# Fitting a minibinder to UPF0262 protein GC208_03205

How can one small protein cover exposed hydrophobic side chains while also satisfying the acids and bases beside them? That is the problem posed by this largely helical site on UPF0262 protein GC208_03205, from Alphaproteobacteria. Our candidate is a 90-residue helical minibinder.

Target sequence: MSETHCIASIELAGFNAAGEGQADHERRVAVSDLLDSNYFAPEDAPEGPYDVRMAIEDGRLIIDVRNLDGESLKAHVFSMGPFRGVYKDYFMICDSYHEAVRDASLAQIEAIDMGRRGVHNEGSELLRERLKGKIDVDFETARRLFTLIGALHRRAVA

Starting binder: SALERRRAEARRLMPELKRELEEILERIRRAGARGDHEAVRALEEELTRTAKALLEAAFEVGPSAVDPAQDFINEITRQVEEVVEELNRQ

Predicted complex (target, then binder):
Amino acid sequence: MSETHCIASIELAGFNAAGEGQADHERRVAVSDLLDSNYFAPEDAPEGPYDVRMAIEDGRLIIDVRNLDGESLKAHVFSMGPFRGVYKDYFMICDSYHEAVRDASLAQIEAIDMGRRGVHNEGSELLRERLKGKIDVDFETARRLFTLIGALHRRAVA
Amino acid sequence: SALERRRAEARRLMPELKRELEEILERIRRAGARGDHEAVRALEEELTRTAKALLEAAFEVGPSAVDPAQDFINEITRQVEEVVEELNRQ
């Protein structure tokens, strides 16, 4: 893992920093997993590590890359349009997964889980492709970012 | 709040349910070693209920708990399948 091409901290806009229960704990756990190991290399920016802020505003994903002093180095803006289908599919298959736990065999549940992870991998590949030329990330970093962007997207459409 | 209490309880339950799944697996291994087809089938039903309880707890905790819970269940299930395959060869 490169010490200069990595995210040192990440914040998701709209999530309560006060730590009021398990939802905030779950976000912190997901963030902790990302920060434990990631590759994140913005093009045409000073070397990291970076403080990253992510938000969705008016159907646009904003990735604000900052140095450790809190100064914005570069903000990237991406349309959420290309992601809407894969997130819709992902949330739907996640719902199917939850229903299967009530109604299906372990073999059927495993099969739905495989499909769920397949859709997640598809979305992660899409994210990595959309970042290409702007921010170079490895696949595992893209997977974790896809999950975190999903949390932002779910809040925005709720 | 009621939501916070449910999530805290679910987080406490997950290690207990994992231990129960491991115990059921060992009981399946012992039943399989003695050729007890009926005990294996009954224990598989108990395993299924316990695995589903673990997934329900993971859903209450949140998305970051779900994949590890499913991975754990898949590994337990793989080991059960080995026992059943060996039993059926006899």
């Amino acid at each position: 893992m490169s010490e200069t091409h990595c995210i040192a901290s990440i914040e998701l806009a709209g999530f309560n920093a006060a730590g009021e229960g398990q939802a905030d704990h779950e976000r912190r756990v997901a963030v902790s997993d990302l920060l434990d190991s990631n590759y994140f290399a913005p093009e045409d920016a000073p070397e990291g590590p970076y403080d990253v802020r992510m938000a969705i505003e008016d159907g646009r994903l904003i990735i604000d890359v900052r140095n450790l002093d809190g100064e914005s180095l570069k903000a990237h803006v991406f349309s959420m349009g290309p992601f809407r289908g894969v997130y819709k599919d992902y949330f739907m298959i996640c719902d199917s997964y939850h229903e299967a736990v009530r109604d299906a065999s372990l073999a059927q549940i495993e099969a739905i889980d495989m499909g769920r992870r397949g859709v997640h991998n598809e979305g992660s590949e899409l994210l990595r492709e959309r970042l290409k030329g702007k921010i170079d990330v490895d696949f595992e970093t893209a997977r974790r970012l896809f999950t975190l962007i999903g949390a932002l997207h779910r809040r925005a459409v709720a | 709040s009621a939501l916070e209490r449910r999530r805290a309880e679910a987080r406490r339950l997950m290690p207990e349910l994992k231990r129960e799944l491991e115990e059921i697996l060992e009981r399946i291994r012992r039943a399989g070693a003695r050729g007890d087809h009926e005990a294996v089938r009954a224990l598989e039903e108990e395993l299924t209920r316990t695995a589903k309880a673990l997934l329900e707890a993971a859903f209450e905790v949140g998305p970051s708990a779900v994949d590890p819970a499913q991975d754990f269940i898949n590994e337990i299930t793989r080991q059960v399948e080995e026992v059943v395959e060996e039993l059926n060869r006899q």

Every structure and outcome here is computed, with no experiment behind it. Each variant makes swaps in the baseline, the best binder so far, and is compared with it.

## Helix 2 and the turn into helix 3

Problem: What do A51->H and K52->E do to the interaction with the target?

Solution: They are predicted to loosen it greatly. In the baseline, A51 rests against target L106, while K52 lies along target V101 and I109 and hydrogen-bonds to the backbone of A104. Added bulk or reversed charge could spoil that fit, but the variant cannot be placed reliably enough to tell.

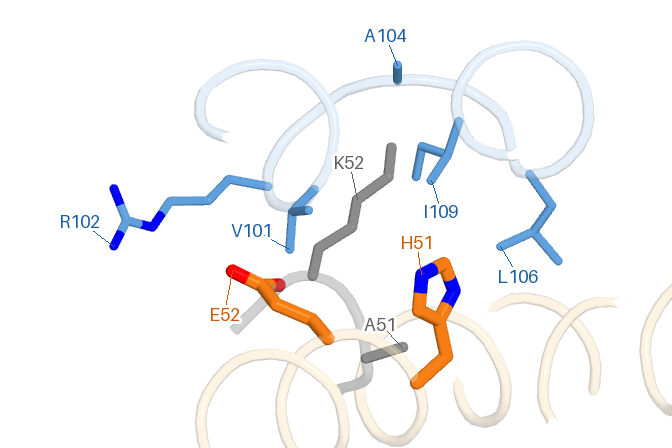
K52->E and A51->H near target V101, A104, L106 and I109, with old side chains gray, new ones orange and target residues blue. Each close-up shows one of several predicted models, with close polar atoms joined by dashes; the discussion ignores those that don't recur across predictions.

Problem: With E56->Q and E60->T, is binding tighter, looser or the same?

Solution: Tighter, by prediction, so both swaps enter the baseline. Q56 still meets target V101, T60 grazes target H25, and binder I73 now reaches target L106. A neutral amide may suit the hydrophobic valine better than an acid does, though neither swap is tested alone.

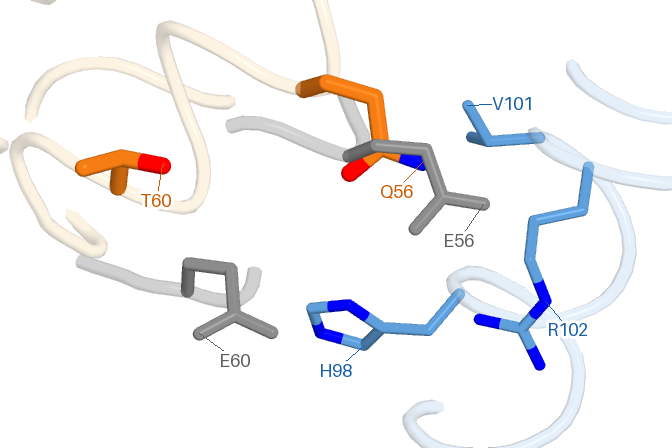
E56->Q and E60->T, shown with target H98, V101 and R102.

Problem: Would you expect P15->A, T60->E and P63->E to loosen the binder's hold?

Solution: No, the modelled hold tightens, and all three carry forward. Where P63 lay against target E26 and V29, E63 forms a salt bridge with target R144 and a hydrogen bond with T147. The restored E60 makes a backbone hydrogen bond with target H25, while position 15 still has no lasting contact. Binder R7 and D67 also gain salt bridges to target D33 and R143, respectively. Better charge pairing plausibly helps.

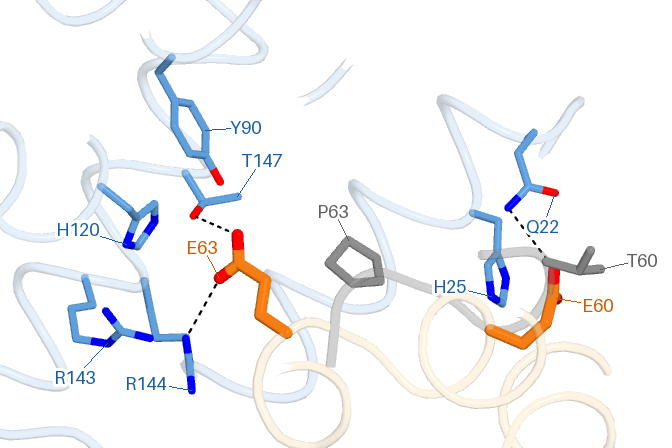
P63->E and T60->E, shown with target H25, R143, R144 and T147.

Problem: Is the variant with G62->M and I73->D a poorer binder than the baseline?

Solution: Yes, it is predicted to be poorer. The binder sits differently: G62 only brushed target V29, but M62 settles against target D95, S96 and E99. D73 gives up isoleucine's contact with target L106, an unlikely partner for an acid.

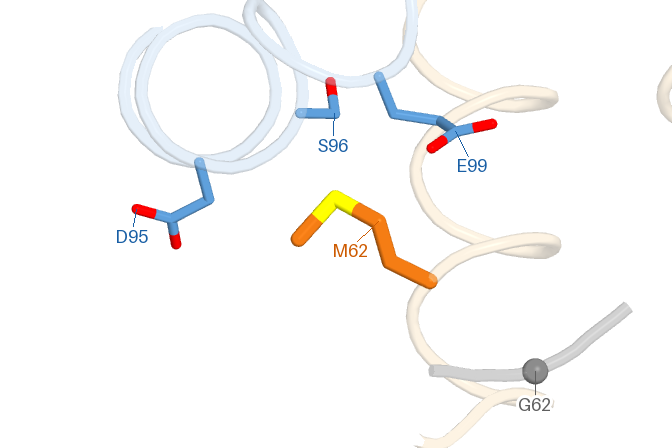
G62->M near target D95, S96 and E99, with the old binder overlaid on the new pose.

## Across the three helices

Problem: How do R7->Y and I73->L affect the interaction?

Solution: The computed interaction loosens. R7 touched target V29, hydrogen-bonded to S32 and paired with D33. Uncharged Y7 turns instead to target Q22 and H25. L73 slips off target L106, and binder E63 loses target R144. The missing salt bridges may account for the decline.

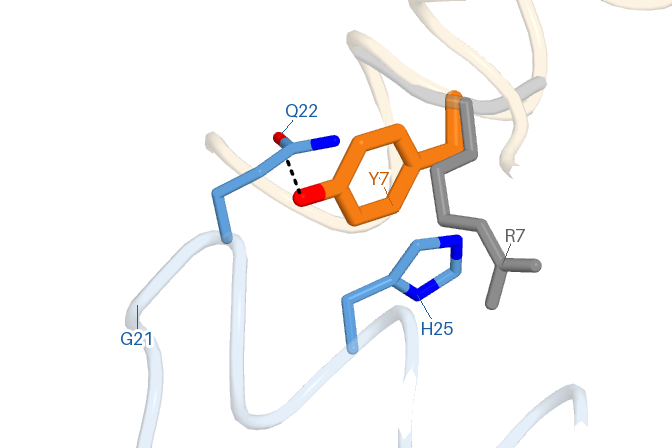
R7->Y near target G21, Q22 and H25, with the old binder overlaid on the new pose.

Problem: What is the verdict on L3->A, L55->Y and V66->P: tighter, looser or the same?

Solution: Far looser, as modelled. A3 keeps its contact with target R28, but Y55 trades target V101 for Y97, L106 and I109, and P66 loses valine's contact with target Y97. Binder K52 and F59 also leave V101, and E63 exchanges target R144 for other partners. A bulky ring or a proline within helix 3 could be disturbing the fit.

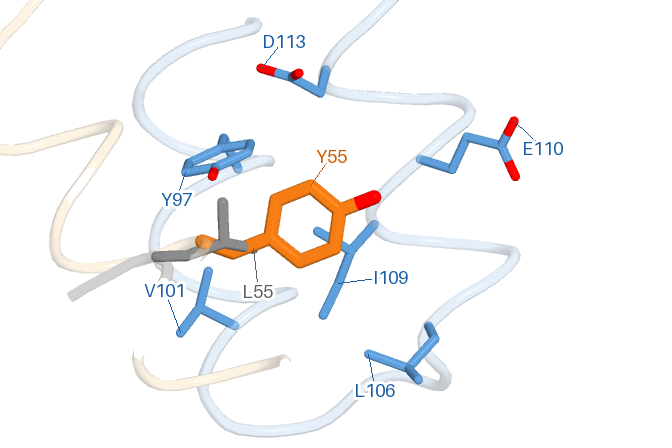
L55->Y among target Y97, V101, L106 and I109.

Problem: Would you expect P68->R to loosen the hold?

Solution: No, it tightens the predicted hold and joins the baseline. Neither residue makes a lasting target contact, so direct contacts do not explain the gain. Removing proline may let helix 3 settle, consistent with a new hydrogen bond from binder S64 to target R144.

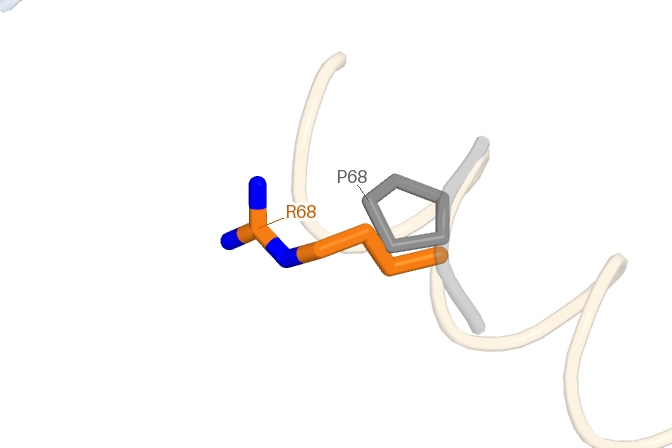
P68->R, with no target residue near enough to draw.

Problem: Do L3->F, E60->Q and E63->D make a poorer binder?

Solution: Yes, the prediction is poorer. F3 spreads from target R28 onto H25 and V29, while Q60 keeps target H25 but loses Q22. D63 leaves target R144 and T147 and lands beside the like-charged D33. Aspartate may be too short to do glutamate's job here.

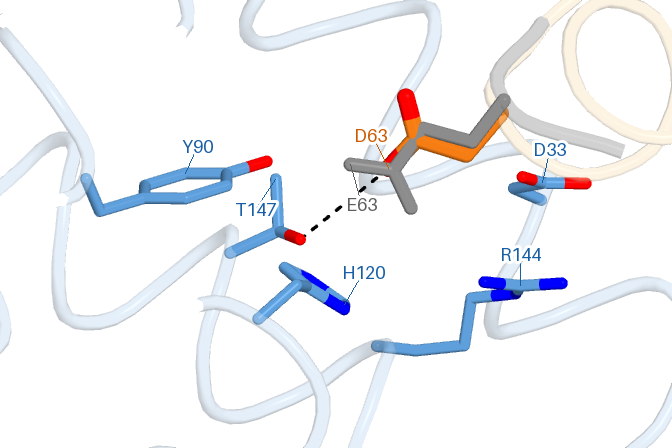
E63->D, shown with target D33, R144 and T147.

## The faces of helices 2 and 3

Problem: What do L55->I and F59->Y do to the interaction?

Solution: Nothing notable is predicted, so the baseline stays. I55 keeps target V101 and adds Y97. Y59 keeps target Y97 and H98 but, like binder Q56, loses V101. These modest packing changes may offset each other.

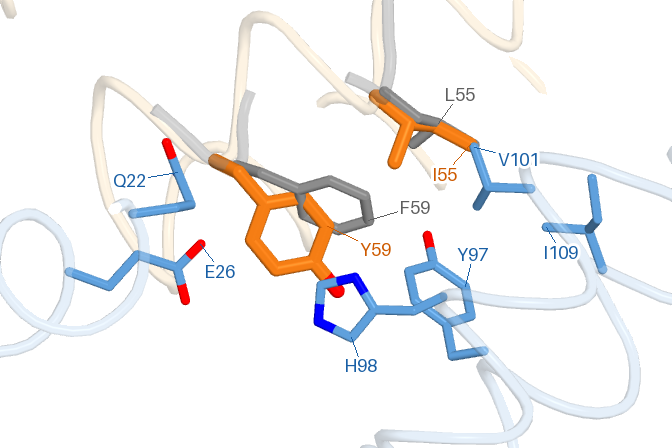
F59->Y and L55->I beside target Y97, H98 and V101.

Problem: Do S64->E and N74->Y give tighter, looser or the same binding?

Solution: About the same in the model, and neither is kept. E64 loses serine's hydrogen bond to target R144, suggesting that bond is dispensable. Y74 leans on target E110, as asparagine did.

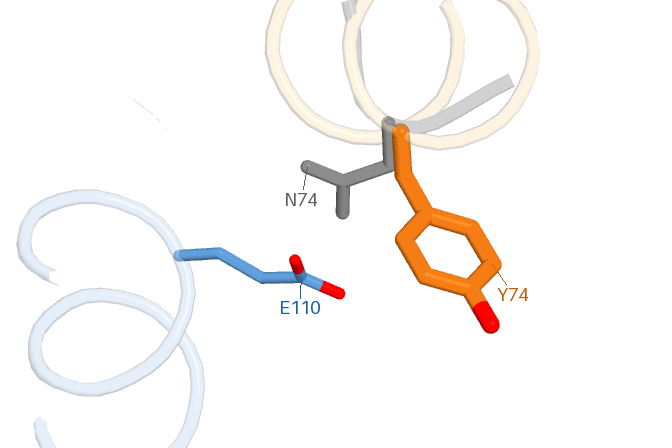
N74->Y beside target E110.

Problem: Would you expect F59->M to loosen the hold?

Solution: No, the computed hold is essentially unchanged, and F59 stays. Methionine covers the same target residues, Y97, H98 and V101, so hydrophobic bulk seems sufficient without an aromatic ring.

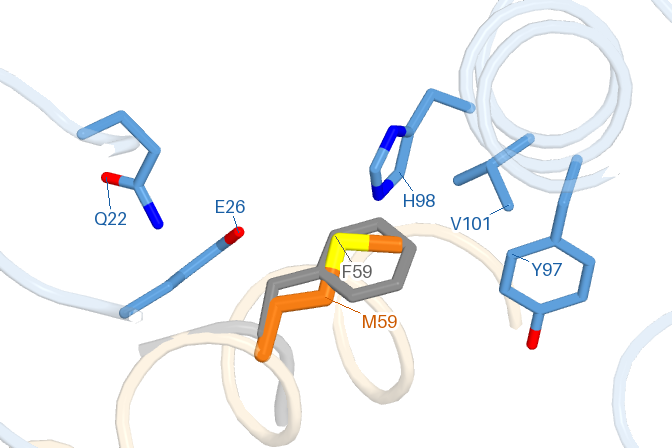
F59->M beside target Y97, H98 and V101.

Problem: Is the variant with R6->Q, D67->E and D71->V a poorer binder?

Solution: Yes, its predicted binding is weaker. Q6 keeps target H25 but loses the hydrogen bond to Q22. D67 formed salt bridges with target R116, R117 and R143, of which E67 retains only the last. V71 merely skims R117, where aspartate paired with it, and binder E63 shifts from target R144 to R116. The thinner charge network is a likely cause.

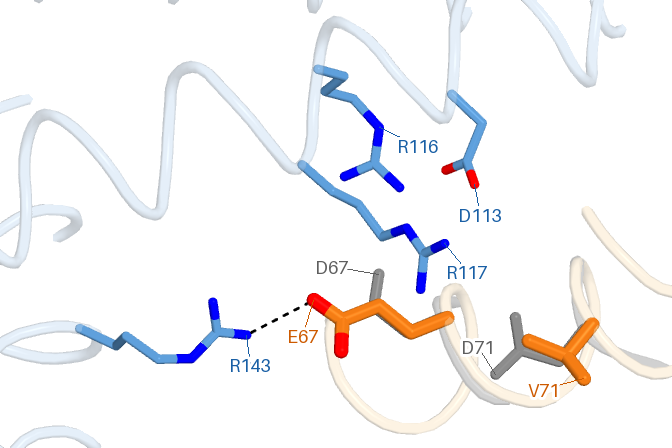
D67->E and D71->V near target D113, R116, R117 and R143.

Problem: What does T77->V do to the interaction?

Solution: The modelled interaction holds, and the baseline is unchanged. Valine sits against target L106, which threonine only grazed, but binder I73 loses that same partner. One hydrophobic contact appears to replace another.

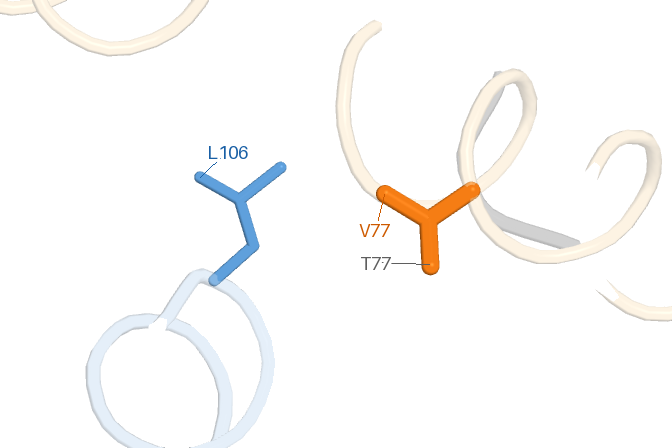
T77->V beside target L106.

## Helix 1 and its neighbors

Problem: With L3->P and E63->M, is binding tighter, looser or the same?

Solution: Far looser, by prediction. P3 loses leucine's contact with target R28, and binder E4 and R6 lose their hydrogen bonds to the target. M63 rests on target R116, unable to reproduce glutamate's bonds to R144 and T147. A disturbed helix 1, the missing charge or both could be responsible.

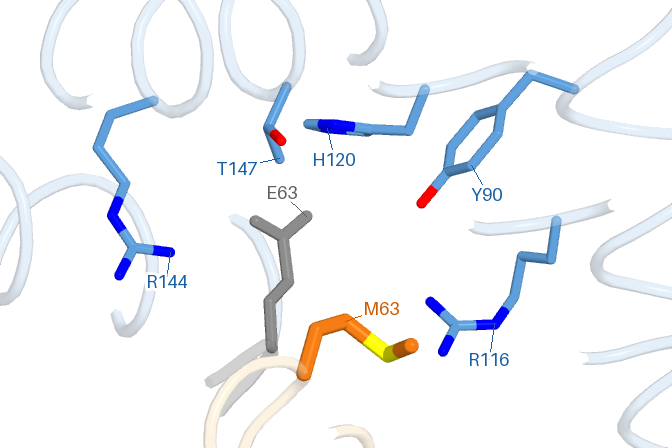
E63->M, shown with target R116, R144 and T147.

Problem: Do R6->E, R7->D and A51->V make a poorer binder than the baseline?

Solution: Yes, a far poorer one in the model. V51 touches target L106 as alanine did, but neither new acid finds a stable partner. R6's contacts with target Q22 and H25 vanish, as do R7's with V29, S32 and D33. Reversing the charge near D33 probably turns attraction into repulsion.

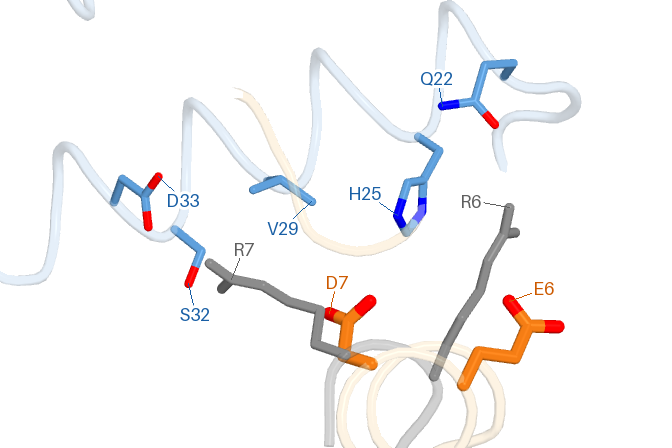
R7->D and R6->E, shown with target Q22, H25, V29, S32 and D33.

## The whole interface

The best design carries P15->A, E56->Q, P63->E and P68->R. It is predicted to bind far better than the start, with a confidently modelled interface.

Final binder: SALERRRAEARRLMAELKRELEEILERIRRAGARGDHEAVRALEEELTRTAKALLQAAFEVGESAVDRAQDFINEITRQVEEVVEELNRQ

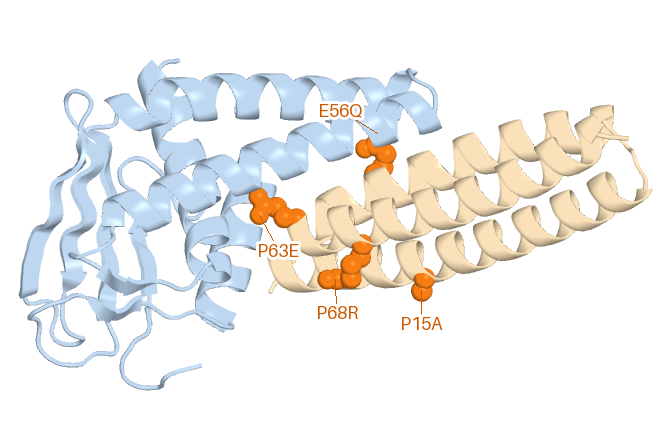
The final complex, with the target pale blue, the binder pale orange and side chains that differ from the start as orange spheres.

The predictions favor a hydrophobic center with matched charges around it. Binder A51, L55, F59, V66 and the long stem of K52 cover the patch formed by target Y97, V101, L106 and I109. Isoleucine is tolerated at 55, as are methionine and tyrosine at 59.

On helix 1, they favor arginines at 6 and 7, facing target Q22 and D33. On helix 3, they favor E63, D67 and D71 against the target's arginines, and arginine over proline at 68. Every variant that breaks the link between binder E63 and target R144 is predicted to bind worse.

They argue against acids at binder positions 6, 7 and 52, tyrosine at 55, and new prolines in the contacting helices. Those swaps all come bundled with others, so the blame on each remains an inference.